Student: The site on this target, an HTH domain-containing protein from a Candidatus Aenigmatarchaeota archaeon, includes a tyrosine on a short helix near the end of the chain. The binder is an antibody Fv, with each chain numbered sequentially.

Target: MKNNFRERILELLKSRPDGLTILDISIQLRANRNTITKYIYELSGAGVINQRRIGVAKLCSLSKYARRDK

Starting design: VH: EVKLQESGPSLVKPSQTLSLTCSVTGDSFSAKAWSWIRQFPGNRLEYMGFVATKTFIQYNPSLKSRISITRDTSKNQYYLDLNSVTTEDTAVYYCANHRLQYWGQGTTVTVSS VL: DIELTQSPATLSVTPGNSVSISCRASQSLLDDDGKIRLFWYQQKSHESPRLLIKYASTLESGIPSRFSGSGSGTDFTLSINSVETEDLAVYFCQQGLIGPATFGGGTKLEIK

Predicted structure:
């Protein structure tokens, strides 16, 4: 099995500038929610993605810093 | 404790490629993103770009035609290649984490015939 | 690119006095997550930059409390209360909101 979830999450979020929840990401990548949560926290800690609240939802998106290269 | 160290030649001739290595210890290299910054004579700082994964890389548009940043997770190293250098590329080159919290000591690169 | 304009370019101060350094951004540095992506660095001669202040006002661990940051939107200030001789350095602001990251032109603090 190939473990490249960091790349897959970043590519998914690049196509979704409006953001996705961890659940949305896990469903779209067909991956365990706990696994996606681990990588989201790592990427957020590295400053490559941001999380923000909209109502009760917590959305993950690329930082504006990582989105500029479009 | 995170430590970063630049290595590479200190003298490069015009038109050649400047190639530098950053070695990282004391952090989860594959889980983080890594940057190159340079400082010109007269103190001006320029952010050059970062690498987050093998395929997720961002460059300063001012350098986009000449710059390549790559990484080797097995060696905990990432690299800078800057093509077609001129004397205007003479600077101190720093590696740093993406959050620019931990910096290497810097390496002076002079471009001169 | 977001332009950062620092002023003054040079300050000269007697130890024990206080100083302020200004950084003005060409657009707001407030991010979608509520954080202000403005950072301050100190660079002593022959050293790499040292992070002082993150998110405009949060003091980095290990930095003396005489350093502080303030401001919002586009106007930011680094303050040094009771300057010490070891504070001789160039100070830079930096934005991390929109790539590429950019730095102010620097403010050289000289000690009389």
């Amino acid at each position: 099995m190939k473990n490249n979830f960091r790349e897959r999450i970043l590519e998914l979020l690049k196509s979704r500038p409006d953001g996705l929840t961890i659940l949305d990401i896990s469903i779209q990548l067909r991956a365990n929610r706990n696994t996606i949560t681990k990588y989201i926290y790592e990427l957020s800690g590295a400053g490559v993605i941001n999380q923000r609240r909209i109502g009760v939802a917590k959305l993950c998106s690329l930082s504006k810093y990582a989105r500029r290269d479009k | 404790e995170v430590k970063l160290q630049e290595s590479g030649p200190s003298l490069v001739k015009p038109s050649q490629t400047l190639s530098l290595t950053c070695s990282v210890t004391g952090d989860s290299f594959s889980a983080k993103a890594w940057s190159w910054i340079r400082q010109f004579p007269g103190n001006r700082l320029e952010y050059m770009g970062f690498v987050a994964t093998k395929t997720f890389i961002q460059y300063n548009p001012s350098l986009k035609s000449r710059i390549s940043i790559t990484r080797d997770t097995s060696k905990n190293q990432y690299y800078l290649d800057l093509n077609s250098v001129t004397t205007e590329d003479t600077a101190v080159y720093y590696c740093a984490n993406h959050r620019l919290q931990y910096w290497g000591q810097g390496t002076t690169v002079t471009v001169s015939s | 690119d977001i332009e950062l304009t620092q002023s003054p370019a040079t300050l000269s101060v007697t130890p024990g006095n206080s100083v302020s350094i200004s950084c003005r951004a060409s657009q707001s540095l407030l991010d979608d997550d509520g954080k202000i992506r403005l950072f301050w660095y100190q660079q002593k001669s022959h050293e790499s930059p040292r992070l002082l202040i993150k998110y405009a006002s949060t003091l980095e661990s290990g930095i003396p409390s005489r350093f502080s940051g303030s401001g919002s939107g586009t106007d930011f200030t680094l303050s040094i209360n009771s300057v010490e001789t070891e504070d001789l350095a160039v100070y830079f602001c930096q934005q991390g909101l929109i790539g590429p990251a950019t730095f102010g032109g620097g403010t050289k603090l000289e000690i009389k």

How is that tyrosine held?

Tutor: Target Y65 meets VH Y47 and H98, and VL L97 and A101. Elsewhere, VH reaches target R6, L10 and A46, while VL engages N50 and K64. All structures and outcomes here are computed predictions, untested by experiment.

Student: What does the mutation VL A101→V do?

Tutor: It underperforms the starting design in silico. Alanine rests against target Y65, whereas valine only grazes it. The branched side chain may fit less well beside the ring, so alanine stays.

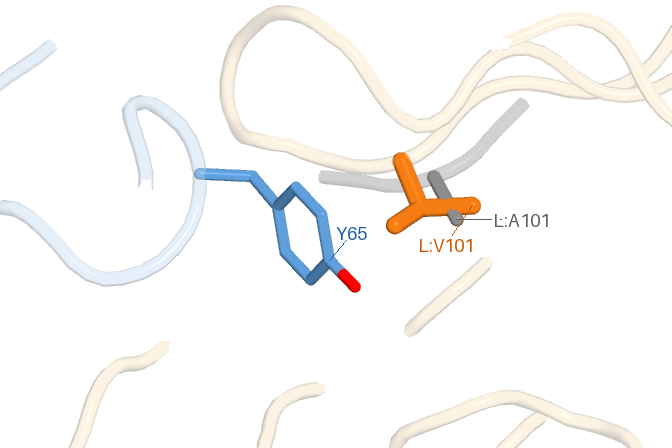
VL A101→V beside Y65, with the old side chain gray, the new one orange and target residues blue. Each close-up shows one of several predicted models, with close polar atoms joined by dashes; the description keeps to bonds found in a majority of the models.

Student: How about VH T55→D and Q58→R with VL D31→G and D32→E?

Tutor: This step underperforms badly in silico and is dropped. Originally, VH T55 brushes target E7 and Q58 hydrogen-bonds to the A66 backbone, while VL D31 bonds to N50 and D32 forms a salt bridge with K64. The variant has no reliable placement. An acid near E7 or the loss of the D31 side chain could hurt, but neither is tested alone.

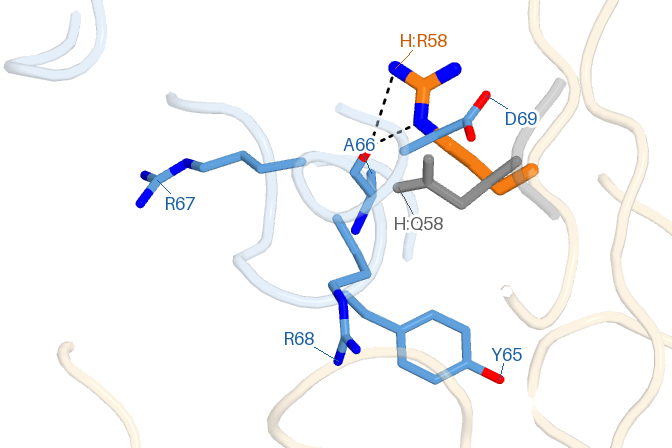
VH Q58→R with target Y65, A66, R67 and R68.

Student: And VH R99→N?

Tutor: In silico it underperforms by a wide margin. The arginine hydrogen-bonds to the backbone of target S44 and G45 and lies against A46. With asparagine, the predicted complex is too uncertain to read. A short, polar side chain may offer too little hydrocarbon to this end of the helix. We keep arginine.

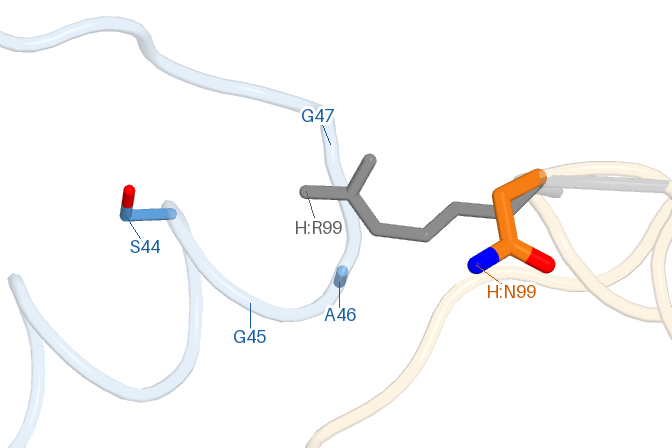
VH R99→N, overlaid on the earlier pose, with target S44 to G47.

Student: What if VH takes A31→K, F50→M, F56→P and H98→R?

Tutor: The set heavily underperforms the starting design in silico. VH A31 touches target E42, F50 meets A66, F56 covers L10 and L62, and H98 sits against G47 and Y65. No dependable arrangement emerges afterward. Removing three rings plausibly costs close packing, though the blame cannot be divided. None is kept.

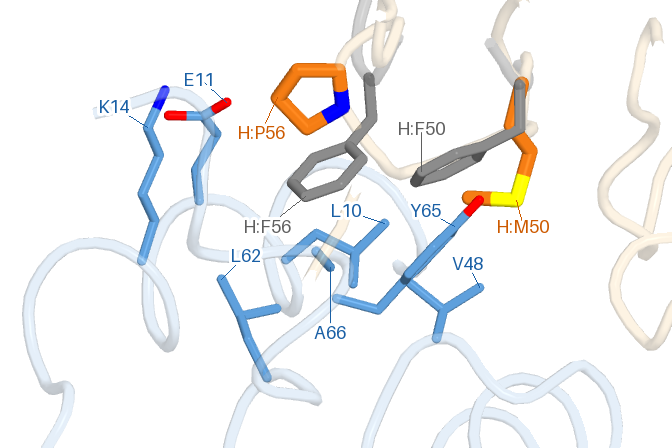
VH F56→P and F50→M, overlaid on the earlier pose, near target L10, V48, L62 and A66.

Student: Suppose we combine VH S30→T, T53→K and I57→T with VL R37→K?

Tutor: That underperforms severely in silico and is discarded. VH S30 has a backbone hydrogen bond with target R6, T53 leans on R6 and E7, and I57 has no steady contact. VL R37 bonds to N50. The variant's position is unresolved, so crowding or repulsion between the new VH lysine and R6 is only a guess.

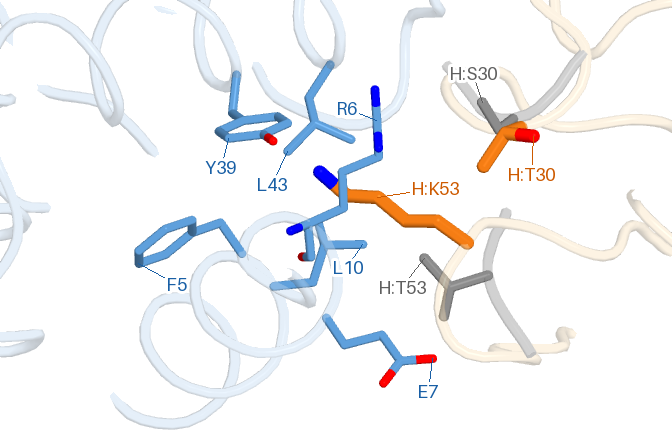
VH T53→K and S30→T, overlaid on the earlier pose, near target R6, E7 and L10.

Student: How does VH R99→K fare?

Tutor: It performs about the same in silico. Lysine loses arginine's bond to the target S44 backbone, keeps the one to G45, and lies along G45, A46 and G47. Its hydrocarbon stem may supply what asparagine lacks, and the S44 bond looks dispensable. The starting design remains the best design so far.

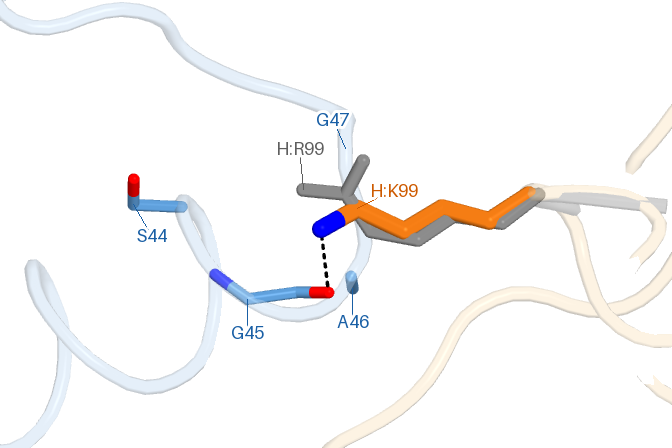
VH R99→K with target S44 to G47.

Student: What about VH A31→V, K32→G and T53→L with VL A101→P?

Tutor: Together they underperform sharply in silico and are set aside. The original residues contact target E42, A46, the R6 and E7 pair, and Y65, respectively. Their replacements give no trustworthy complex. Bulk grows at VH 31 and 53, a side chain vanishes at VH 32, and proline constrains the VL loop, so several causes are possible.

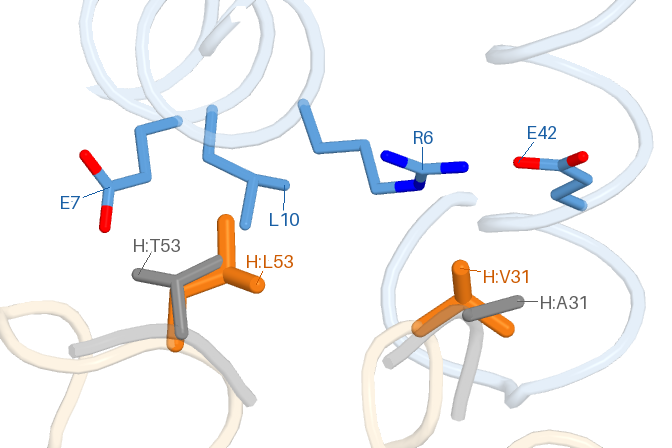
VH T53→L and A31→V near target R6, E7, L10 and E42.

Student: And VL G99→Y?

Tutor: It underperforms greatly in silico. Glycine just skims target K64 and Y65, and with tyrosine the antibody has no well-defined position. A large ring probably needs more room than this loop has beside Y65. Glycine stays.

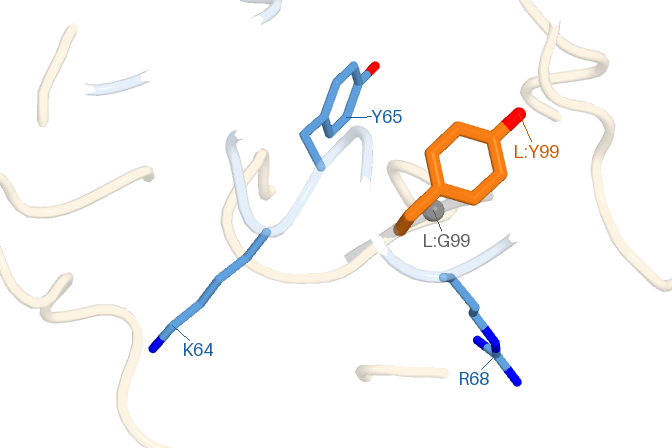
VL G99→Y with target K64, Y65 and R68.

Student: What happens with VH A33→V and F56→Y plus VL G96→S and I98→V?

Tutor: The combination underperforms in silico. VH V33 sits more snugly against target A46 and V48 than alanine does, and VL S96 settles against Y65, which glycine hardly reaches. VL 98 stays at the fringe of K64 and Y65. VH Y56 keeps L10 and bonds to the A66 backbone but loses L62, and VH K32 loses A46. Those losses may outweigh the gains, and nothing is carried forward.

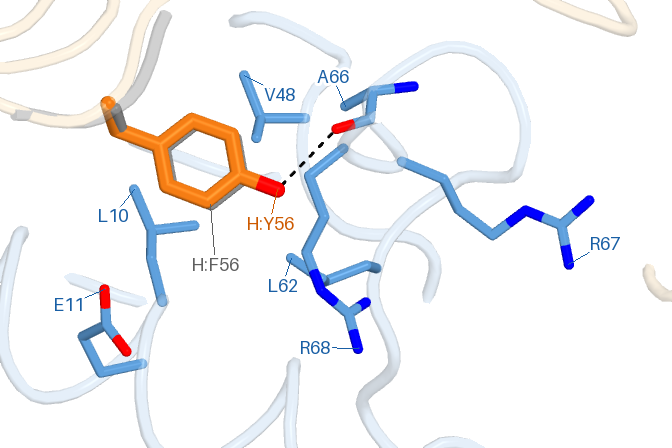
VH F56→Y among target L10, V48, L62 and A66.

Student: How about VH T53→A and R99→V with VL D32→N and G99→A?

Tutor: This step outperforms the starting design in silico, and all four mutations enter the best design so far. VH A53 keeps threonine's contact with target E7 but not with R6, and the backbones of VH A31, K32 and A52 now hydrogen-bond to R6. The smaller side chain may let these loops close around it. VL N32 trades the K64 salt bridge for a bond to N50 and contact with R52, while VL A99 nestles against Y65, which glycine only skims.

VH V99 gives up arginine's hydrogen bonds and merely brushes G45 to G47, so those bonds are not essential here. VH K32 also loses A46, and F50 loses A66. No single mutation can take the credit.

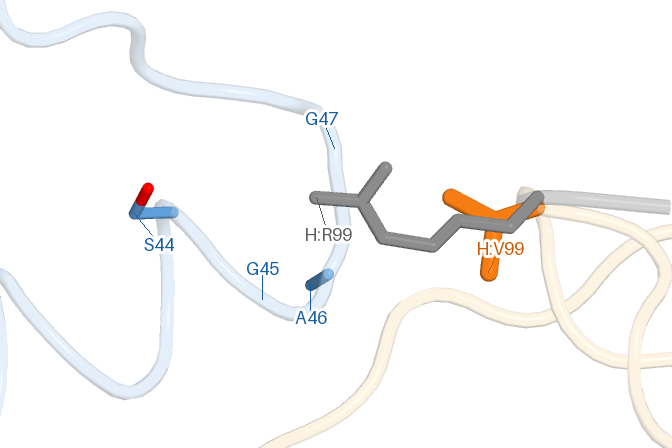
VH R99→V with target S44 to G47.

Student: From there, what do VH Q58→G and VL D31→R, L97→I and P100→S do?

Tutor: They underperform the best design so far drastically in silico and are dropped. In that design, VH Q58 touches target Y65 and bonds to its backbone. VL D31 bonds to N50, L97 rests on K64 and pairs backbone to backbone with Y65, and P100 grazes Y65. The variant cannot be placed with confidence. It may disturb the hold on Y65 or bring an unwelcome positive charge near K64.

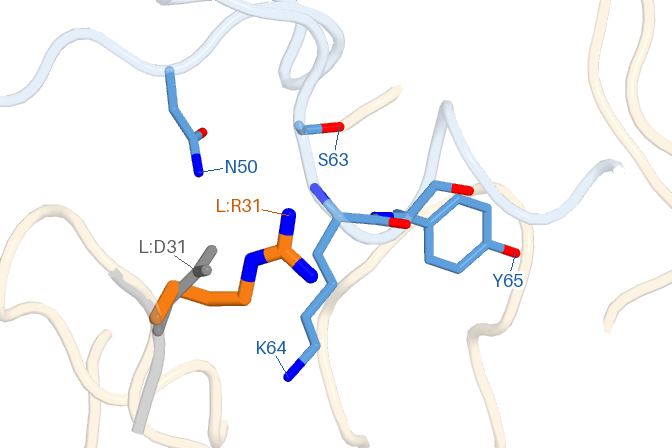
VL D31→R, overlaid on the earlier pose, with target N50, S63, K64 and Y65.

Student: And VL N32→I by itself?

Tutor: In silico, isoleucine underperforms by a long way. Asparagine bonds to target N50 and lies against R52, and no credible arrangement survives the swap. A branched, nonpolar side chain seems ill suited to these polar neighbors, so asparagine stays.

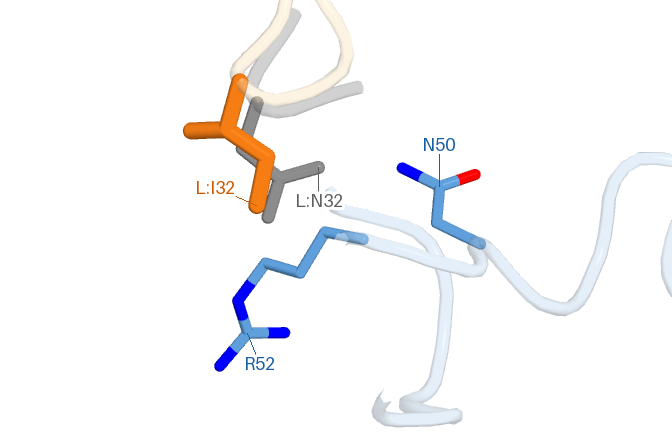
VL N32→I, overlaid on the earlier pose, with target N50 and R52.

Student: What does VL D31→E do?

Tutor: It outperforms the best design so far in silico and is carried forward. Glutamate keeps aspartate's hydrogen bond to target N50, adds close contact with N50 and K64, and bonds to the K64 backbone. One extra methylene apparently lets it reach both residues with the same charge.

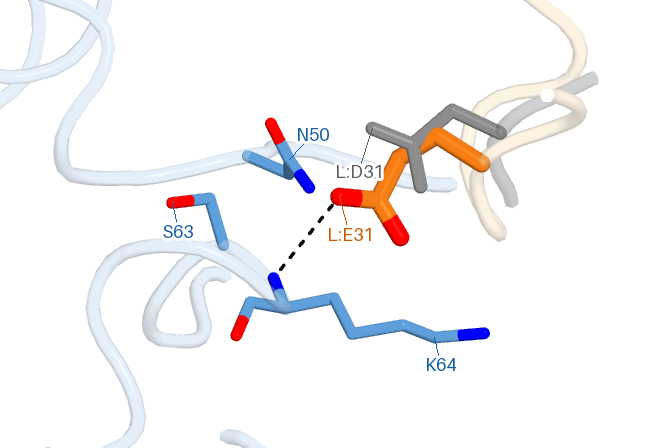
VL D31→E with target N50, S63 and K64.

Student: What about VH F50→I and F56→D with VL R37→S and A101→I?

Tutor: We see this set underperform steeply in silico, and it is not kept. Beforehand, VH F50 lies against target V48 and Y65, and F56 spans L10, L62 and A66. VL R37 bonds to N50, and A101 touches Y65 and bonds to it through its own backbone. The new complex is too uncertain to interpret. Aspartate on a hydrophobic patch is one suspect, as is branching at VL 101, given the valine result.

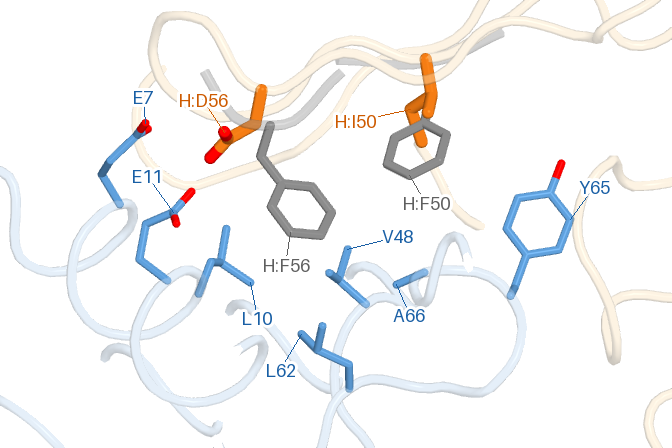
VH F56→D and F50→I, overlaid on the earlier pose, near target L10, V48, L62 and Y65.

Student: And VH A53→L?

Tutor: Leucine underperforms alanine in silico, and by a lot. Alanine now makes only glancing contact with target R6, E7 and L10, and leucine leaves the placement undetermined. Light contact need not mean spare room: a larger side chain may push the loop off this helix. Alanine stays.

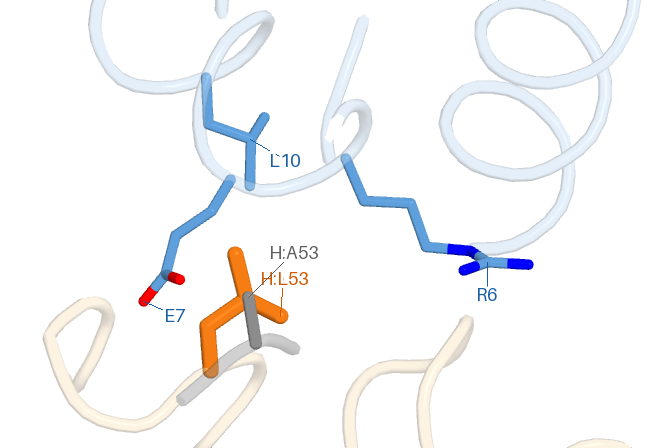
VH A53→L with target R6, E7 and L10.

Student: Which design comes out best overall?

Tutor: The one carrying VH T53→A and R99→V with VL D31→E, D32→N and G99→A. It far outperforms the starting design in silico, although confidence in its predicted interface is only moderate.

Final design: VH: EVKLQESGPSLVKPSQTLSLTCSVTGDSFSAKAWSWIRQFPGNRLEYMGFVAAKTFIQYNPSLKSRISITRDTSKNQYYLDLNSVTTEDTAVYYCANHVLQYWGQGTTVTVSS VL: DIELTQSPATLSVTPGNSVSISCRASQSLLENDGKIRLFWYQQKSHESPRLLIKYASTLESGIPSRFSGSGSGTDFTLSINSVETEDLAVYFCQQGLIAPATFGGGTKLEIK

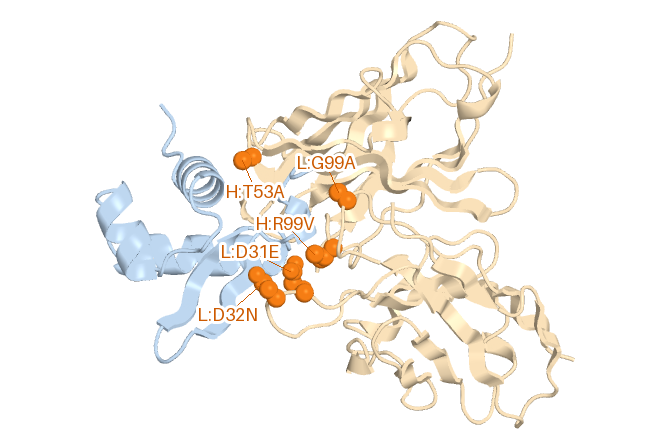
The whole final complex, target pale blue and binder pale orange, with side chains that differ from the start as orange spheres.

Student: So what does this target want from a binder?

Tutor: The predictions favor surrounding target Y65 with the rings of VH F50 and H98, small alanines at VL 99 and 101, and a backbone bond from VL L97. VH F56 supplies a nonpolar cover for L10, L62 and A66, though the VH rings are never changed alone. Target R6 is held by the backbone of VH 30 to 32 and 52, with a small residue preferred at VH 53, while VH K54 and T55 bond to E7. Around N50, R52 and K64, the predictions favor polar side chains: VL E31, N32 and R37, with the clearest evidence for glutamate's extra reach.

VH 99 accepts arginine or lysine, and valine alongside other mutations. The single mutations predicted to hurt are asparagine there, leucine at VH 53, isoleucine at VL 32, tyrosine at VL 99 and valine at VL 101, so avoid crowding Y65 or the R6 helix, and keep the side chains facing N50 polar.